Q: A proline lies within one of the strands of this site, a ring of carbons in a place where the backbone has no NH to offer. The target is the bacterial energy transducer TonB, possibly just one domain of it, and the binder is a nanobody.

The target sequence: MPPRSDASHLNNPAPAYPALSRRLSEQGQVLLNVYILANGAVGEINLRRSSGYPRLDEAAMAAVQRWRYLPARRGGEPIPFWYVQPIIFALNR

The starting nanobody: QVQLQESGGGLVQAGGSLRLSCAASGSVSSITLMGWYRQAPGKQREFVAISTGGREYYAGSVKGRFTISRDNAKNTVYLQMNSLEPEDTAVYYCNVLYGGDEYWGQGTQVTVSA

Predicted structure:
Amino acid sequence: MPPRSDASHLNNPAPAYPALSRRLSEQGQVLLNVYILANGAVGEINLRRSSGYPRLDEAAMAAVQRWRYLPARRGGEPIPFWYVQPIIFALNR
Amino acid sequence: QVQLQESGGGLVQAGGSLRLSCAASGSVSSITLMGWYRQAPGKQREFVAISTGGREYYAGSVKGRFTISRDNAKNTVYLQMNSLEPEDTAVYYCNVLYGGDEYWGQGTQVTVSA
């Protein structure tokens, strides 16, 4: 069973959109490798694929570092797991 | 393994429309993200549109003109491109995130003449 970040009790806020990135119309997708511990905490994050904008990449990593997950399970037991977390920055206005 | 088949590119006059399609095949049951990127000659590949299955995201330069949609039963993503401009000329690439792996299409050329 894969990890989840979106269960209602986890309260994982989206990354803050950096103000300069908003002014410069920087947008894109960040892919993060996230090592999710058996207790649901984030153990390690590294950049799998850059958005093309370091400021957006850093905002994504900073936010996800504070996230909590429902951990992966094997045979009902929680296990640590490397998960690919997409984060999307887009200007809807 | 996932295989991507793009279609729908071509030559069109400014102000015209095209619809791109990308079908994912192979042993797929649930695709996390499907989207479109583009690369013009001499430029970096840039984000165009992404669908998570619940939300759609667009680059500012195409918002209001392009619409992304998915048919999850067919594992197919579409890009409806309206009001095309010469600066939309690029190779358009389908991108899929499945099972923690990224897959890219071969690219389809879109050329918008003045």

What kind of evidence is there for how they fit?

A: Every structure and binding effect here is a prediction, and none of these nanobodies has been made or assayed. Numbering runs sequentially along each chain, without an antibody scheme. That proline is TonB's P86. Each mutant is built from the incumbent, the best design so far, and compared with it.

Q: What happens with A59L in CDR2 and N95T in CDR3?

A: The mutant is a much poorer predicted binder. A59 only grazes TonB's Q27, and N95 lies lightly against its Q29 and R49. Branched side chains may fit these spots badly, but the mutant has no reliable pose to show which edit matters.

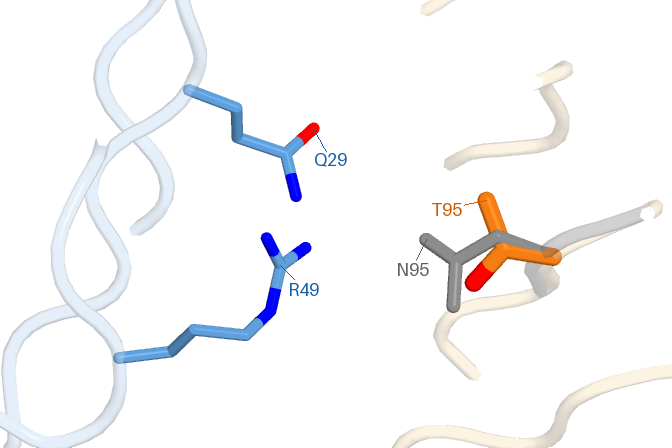
N95T laid onto the incumbent's pose near TonB's Q29 and R49, with the old side chain gray, the new one orange and target residues blue. In every panel, a dashed line is a polar contact in that particular model; only those that persist from model to model count as bonds in the text.

Q: And Y57P in CDR2 with G100W in CDR3?

A: The modelled interaction gets far weaker. Y57 rests on TonB's I88 and A90, and the backbone of G100 hydrogen-bonds to its R48. Proline removes the aromatic ring and constrains the chain, while tryptophan needs room that glycine does not. Either could explain why no dependable pose emerges.

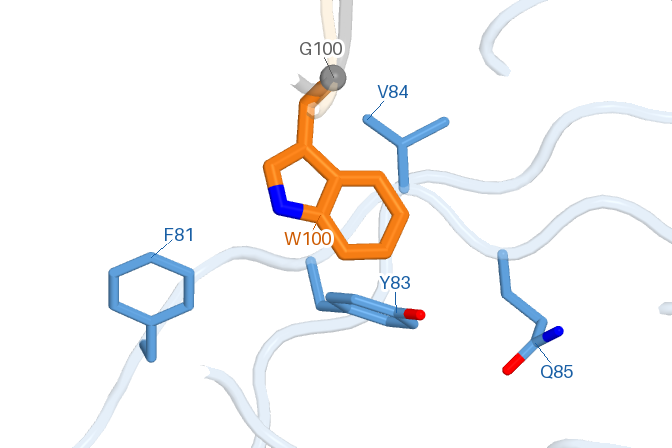
G100W laid onto the incumbent's pose beside TonB's F81, Y83, V84 and Q85.

Q: What about R55K and Y57S, both in CDR2?

A: Predicted affinity is much lower, and the placement becomes uncertain. R55 has no lasting contact with the target, and lysine keeps its charge. Suspicion therefore falls on the serine, which is probably too small to cover TonB's I88 and A90 as Y57 does.

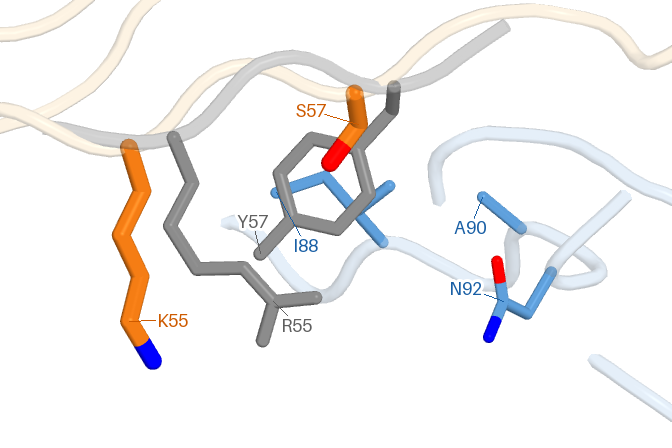
Y57S and R55K, with TonB's I88, A90 and N92.

Q: Suppose G100W comes with Y58G in CDR2.

A: That gives a poorer predicted binder. Y58 only skims TonB's Q27, A90 and L91, though glycine could loosen the loop. G100W again replaces the residue bonded to the target's R48, and again the pose is unresolved, but the tryptophan never appears alone.

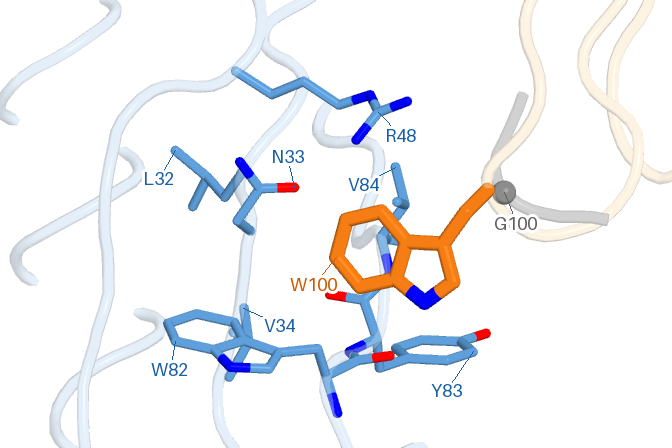
G100W laid onto the incumbent's pose among TonB residues including R48, W82, Y83 and V84.

Q: How do N95Q and E102I fare in CDR3?

A: They make the modelled interaction much weaker, with no trustworthy pose. E102 leans on TonB's L31 and R49 and forms a salt bridge with that arginine, which isoleucine cannot do. The longer glutamine at 95 might also crowd the target's Q29 and R49.

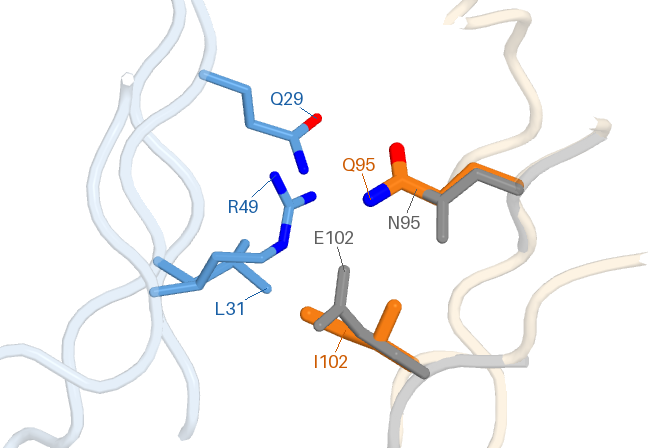
E102I and N95Q laid onto the incumbent's pose near TonB's Q29, L31 and R49.

Q: What comes of Y58E with L97K in CDR3?

A: Predicted affinity is far lower. L97 sits against TonB's V84 and P86, a nonpolar patch where burying a lysine's charge would be costly. That seems likelier to matter than changing the peripheral Y58, although no convincing pose is available to check.

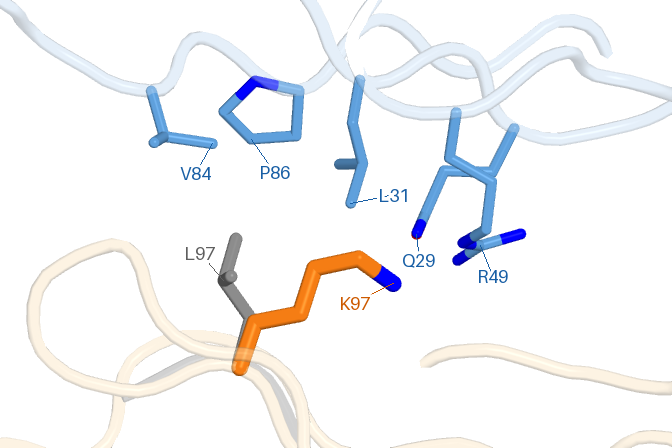
L97K laid onto the incumbent's pose, with TonB's L31, R49, V84 and P86.

Q: Consider T32E in CDR1 with T52Y in CDR2.

A: This is a much better predicted binder, and it becomes the incumbent. T32 makes no consistent contact, whereas E32 hydrogen-bonds to TonB's Y83. T52 just brushes the target's I88, whereas Y52 lies across P86 and I88 and hydrogen-bonds to Q85. The longer side chains appear to reach a strand that the threonines fall short of, and their shares of the gain cannot be separated.

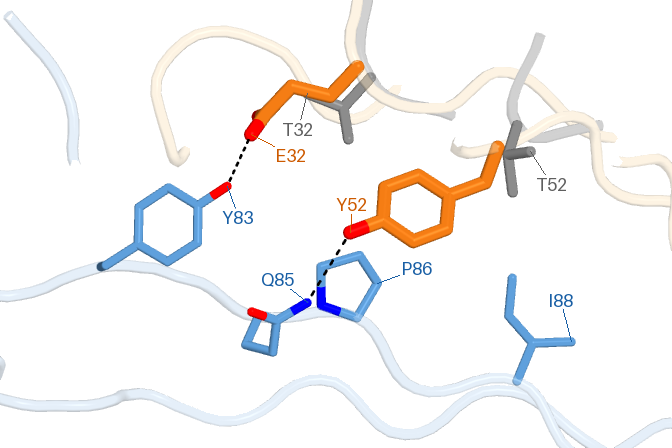
T52Y and T32E beside TonB's Y83, Q85, P86 and I88.

Q: What does N95D do by itself?

A: The modelled interaction gets much weaker. Aspartate is nearly the shape of asparagine, and TonB's R49 is close, yet light contact with Q29 and R49 gives way to an unresolved pose. Perhaps a charge in this spot costs more in lost water than it recovers.

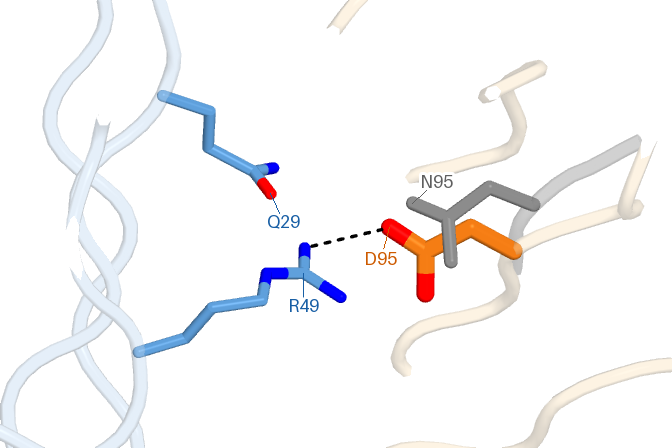
N95D near TonB's Q29 and R49.

Q: And S30G in CDR1 with Y98F in CDR3?

A: Predicted affinity is essentially unchanged. Neither position holds a contact with TonB before or after, so the two lost hydroxyls seem dispensable. The incumbent stays.

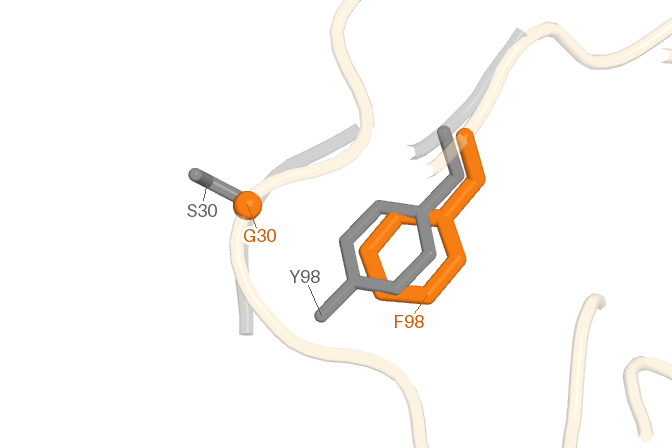
S30G and Y98F, with no target residue close enough to draw.

Q: What about Y52L with D101S in CDR3?

A: The pair makes a poorer predicted binder. L52 still touches TonB's I88 but gives up the tyrosine's contact with P86 and its hydrogen bond to Q85, a plausible cost. D101, only marginally near the target's R48 in this incumbent, becomes a serine with no stable contact. The nanobody also shifts, with its framework F47 leaving TonB's Q27, G28 and A90 and its G100 gaining a backbone bond to V84.

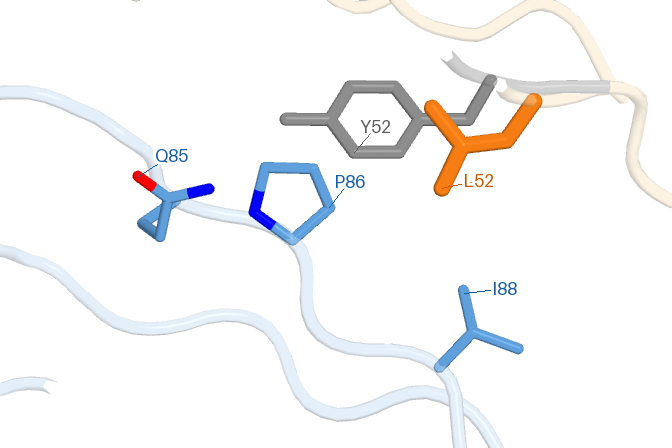
Y52L beside TonB's Q85, P86 and I88.

Q: How does A59K with L97N turn out?

A: Much lower predicted affinity results, and no pose is well supported. Asparagine, like lysine earlier, puts a polar group where L97 covers TonB's V84 and P86. Lysine also adds bulk at 59, next to the target's Q27, so either edit may contribute.

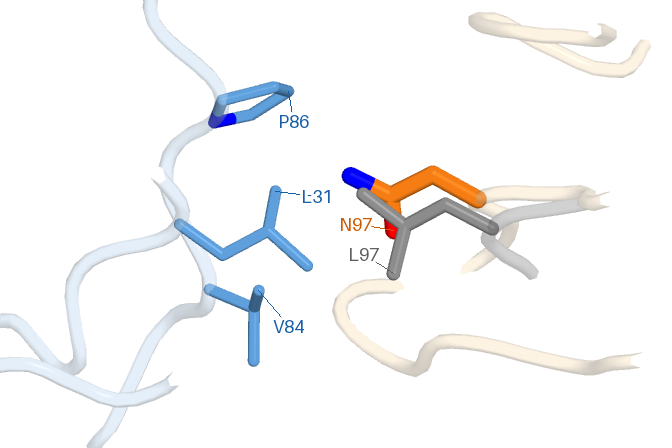
L97N with TonB's L31, V84 and P86.

Q: What if L33A in CDR1 is paired with E102D?

A: The modelled interaction becomes far weaker, without a settled pose. Alanine would withdraw most of L33's cover from TonB's P86. Aspartate keeps the charge of E102 but is one carbon shorter, possibly too short to rest on the target's L31 and pair with R49.

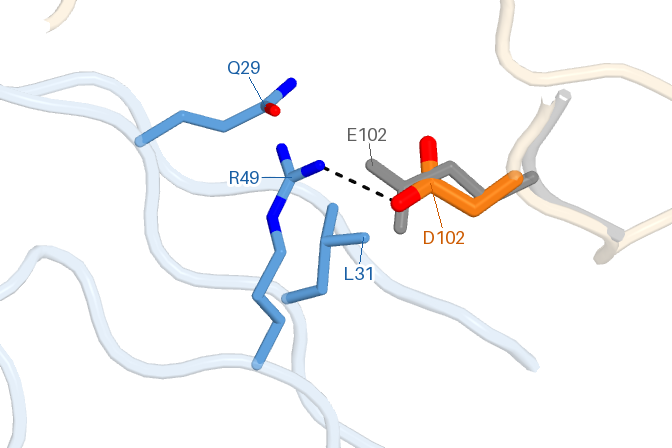
E102D near TonB's Q29, L31 and R49.

Q: And Y58G together with N95E?

A: It is a much poorer predicted binder. E95 does turn a faint contact into a hydrogen bond with TonB's Q29 and a salt bridge with R49. Meanwhile G58 no longer skims the target's A90, the nanobody's F47 loses Q27 and A90, and its G60 loses a backbone bond to Q27. A looser CDR2 or the cost of burying a charge may outweigh the new bonds.

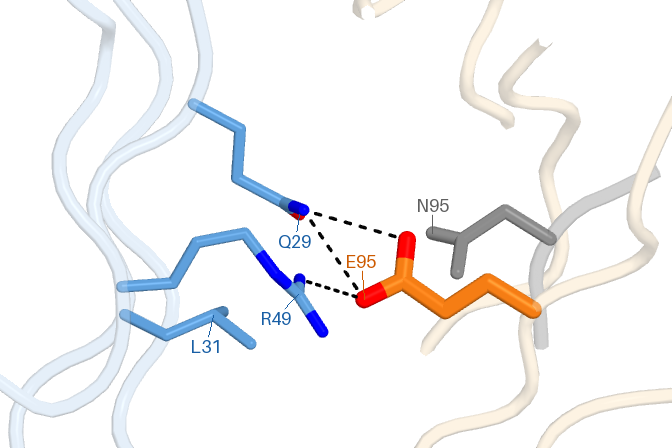
N95E among TonB's Q29, L31 and R49.

Q: What happens when N95D comes with D101Q?

A: The modelled interaction is about as strong as before, so the incumbent stands. In a shifted pose, D95 forms a salt bridge with TonB's R49, and Q101 trades the aspartate's slight contact with R48 for a hydrogen bond to the backbone of W82. Since N95D alone is so costly, D101Q appears to compensate.

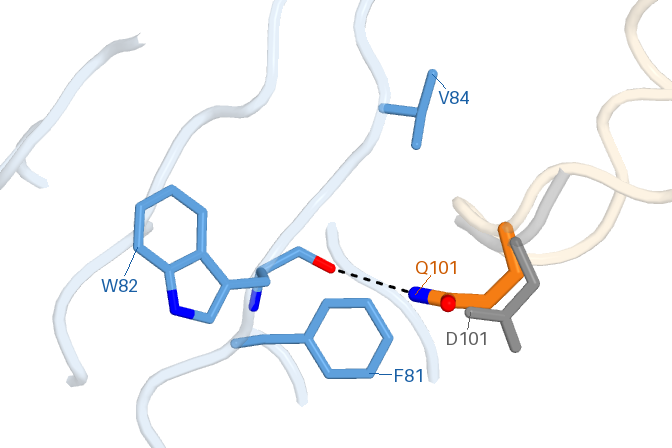
D101Q near TonB's F81, W82 and V84, with the old binder laid onto the new pose.

Q: And D101Q alone?

A: Predicted affinity is higher, and this mutant is the new incumbent. Glutamine reaches further than aspartate and can donate a hydrogen bond, which presumably suits its contact with the backbone of TonB's W82. As the pose shifts, the nanobody's G100 pairs backbone to backbone with the target's V84, its Y37 settles on R49 and its E102 on R48, while its F47 leaves Q27, G28 and A90. The comparison also shows that N95D is a drag even when it makes a salt bridge.

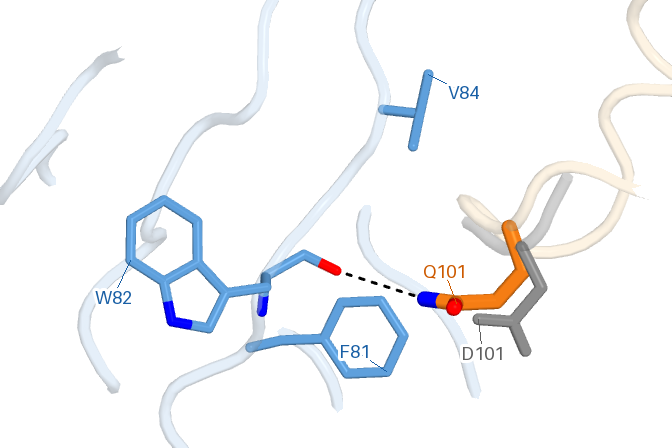
D101Q with TonB's F81, W82 and V84, the old binder superposed on the new pose.

Q: What do Y57R and Y98D do?

A: They give a better predicted binder, which takes over as incumbent. Y57 lies on TonB's I88 and A90, whereas R57 lies along G28 and I88 and hydrogen-bonds to Q29, combining a long nonpolar stem with a polar tip. The nanobody's F47 gains contact with Q29, while its Y37 loses a bond to that residue and its I50 leaves I88. Position 98 stays out of contact, so the arginine is the likelier cause, though it is not isolated.

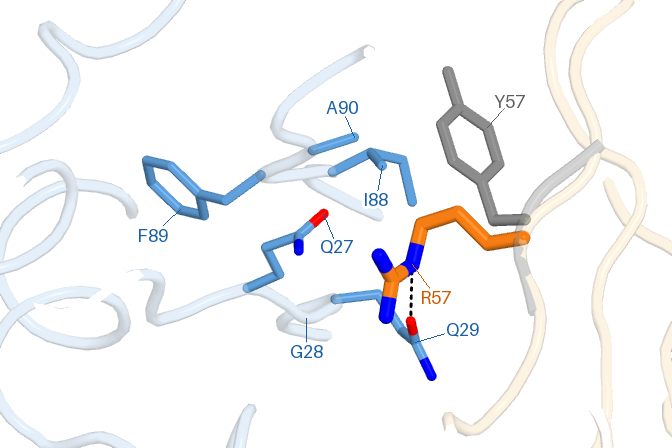
Y57R with TonB's Q27 to Q29 and I88 to A90.

Q: What about R57Y combined with E102D?

A: The modelled interaction gets much weaker. Y57 returns to TonB's I88 and A90, giving up the arginine's bond to Q29. E102 forms salt bridges with the target's R48 and R49, but D102 keeps only the bridge to R48, while touching L31. The pose moves, and the nanobody's Y37 leaves R49 and its L97 leaves V84. Both edits may contribute.

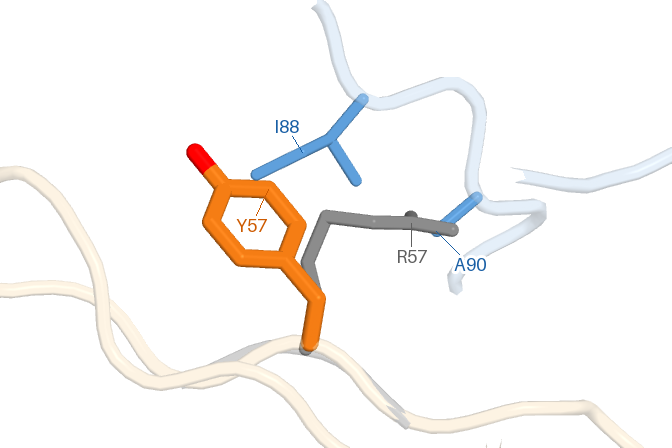
R57Y beside TonB's I88 and A90, with the old binder laid onto the new pose.

Q: And E32G with R57H?

A: Predicted affinity is much lower. Glycine loses both the hydrogen bond and the packing that E32 has with TonB's Y83. Histidine keeps the target's I88 but reaches neither G28 nor Q29. The nanobody's I50 regains I88, apparently too little to make up for the shorter side chains.

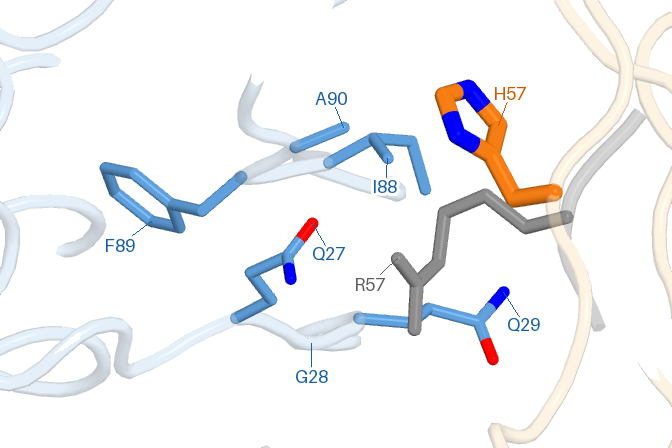
R57H with TonB's G28, Q29, I88 and their neighbours.

Q: What does N95T do alone?

A: It makes a much poorer predicted binder. N95 has only a glancing contact with TonB's R49, and T95 has none that persists. So small a change in contacts does not explain the drop, and asparagine may instead help shape the base of CDR3.

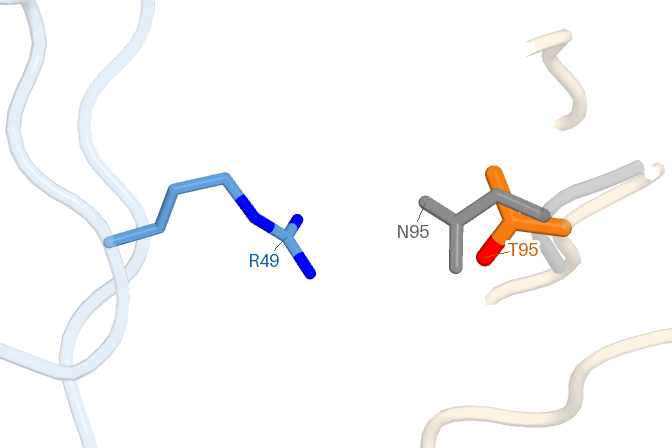
N95T near TonB's R49.

Q: Which design comes out best overall?

A: The incumbent carrying T32E, T52Y, Y57R, Y98D and D101Q. It is a far better predicted binder than the starting nanobody, and its interface is modelled with confidence.

Its sequence: QVQLQESGGGLVQAGGSLRLSCAASGSVSSIELMGWYRQAPGKQREFVAISYGGRERYAGSVKGRFTISRDNAKNTVYLQMNSLEPEDTAVYYCNVLDGGQEYWGQGTQVTVSA

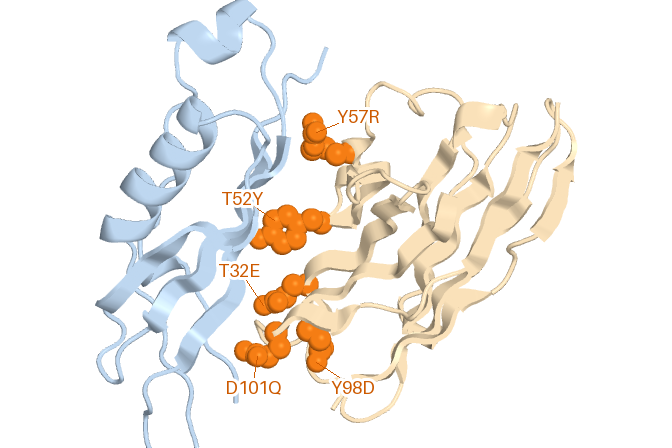
The whole final complex, with TonB pale blue, the nanobody pale orange and the side chains that differ from the start as orange spheres.

Q: What does this target want from a binder?

A: The predictions favor nonpolar cover over TonB's V84, P86 and I88, supplied by the nanobody's L33, L97 and a large aromatic at 52. Around that patch they favor polar side chains with reach: glutamate at 32 for the target's Y83, glutamine at 101 for the backbone of W82, arginine at 57 for Q29, and glutamate at 102 for R48 and R49. Glycine at 100 pairs with the backbone of TonB's V84. The nanobody's F47 and I50 rest on the target's Q29, and its Y37 and W104 on R49, while its positions 30 and 98 seem tolerant.

The predictions favor keeping asparagine at 95, where threonine and aspartate each cost affinity on their own. They also argue against polar residues at 97, tryptophan at 100, smaller side chains at 32, 33, 52, 57 or 102, and changes at 58 or 59, although that evidence comes from paired edits. A new salt bridge to TonB's R49 is not enough by itself to raise predicted affinity.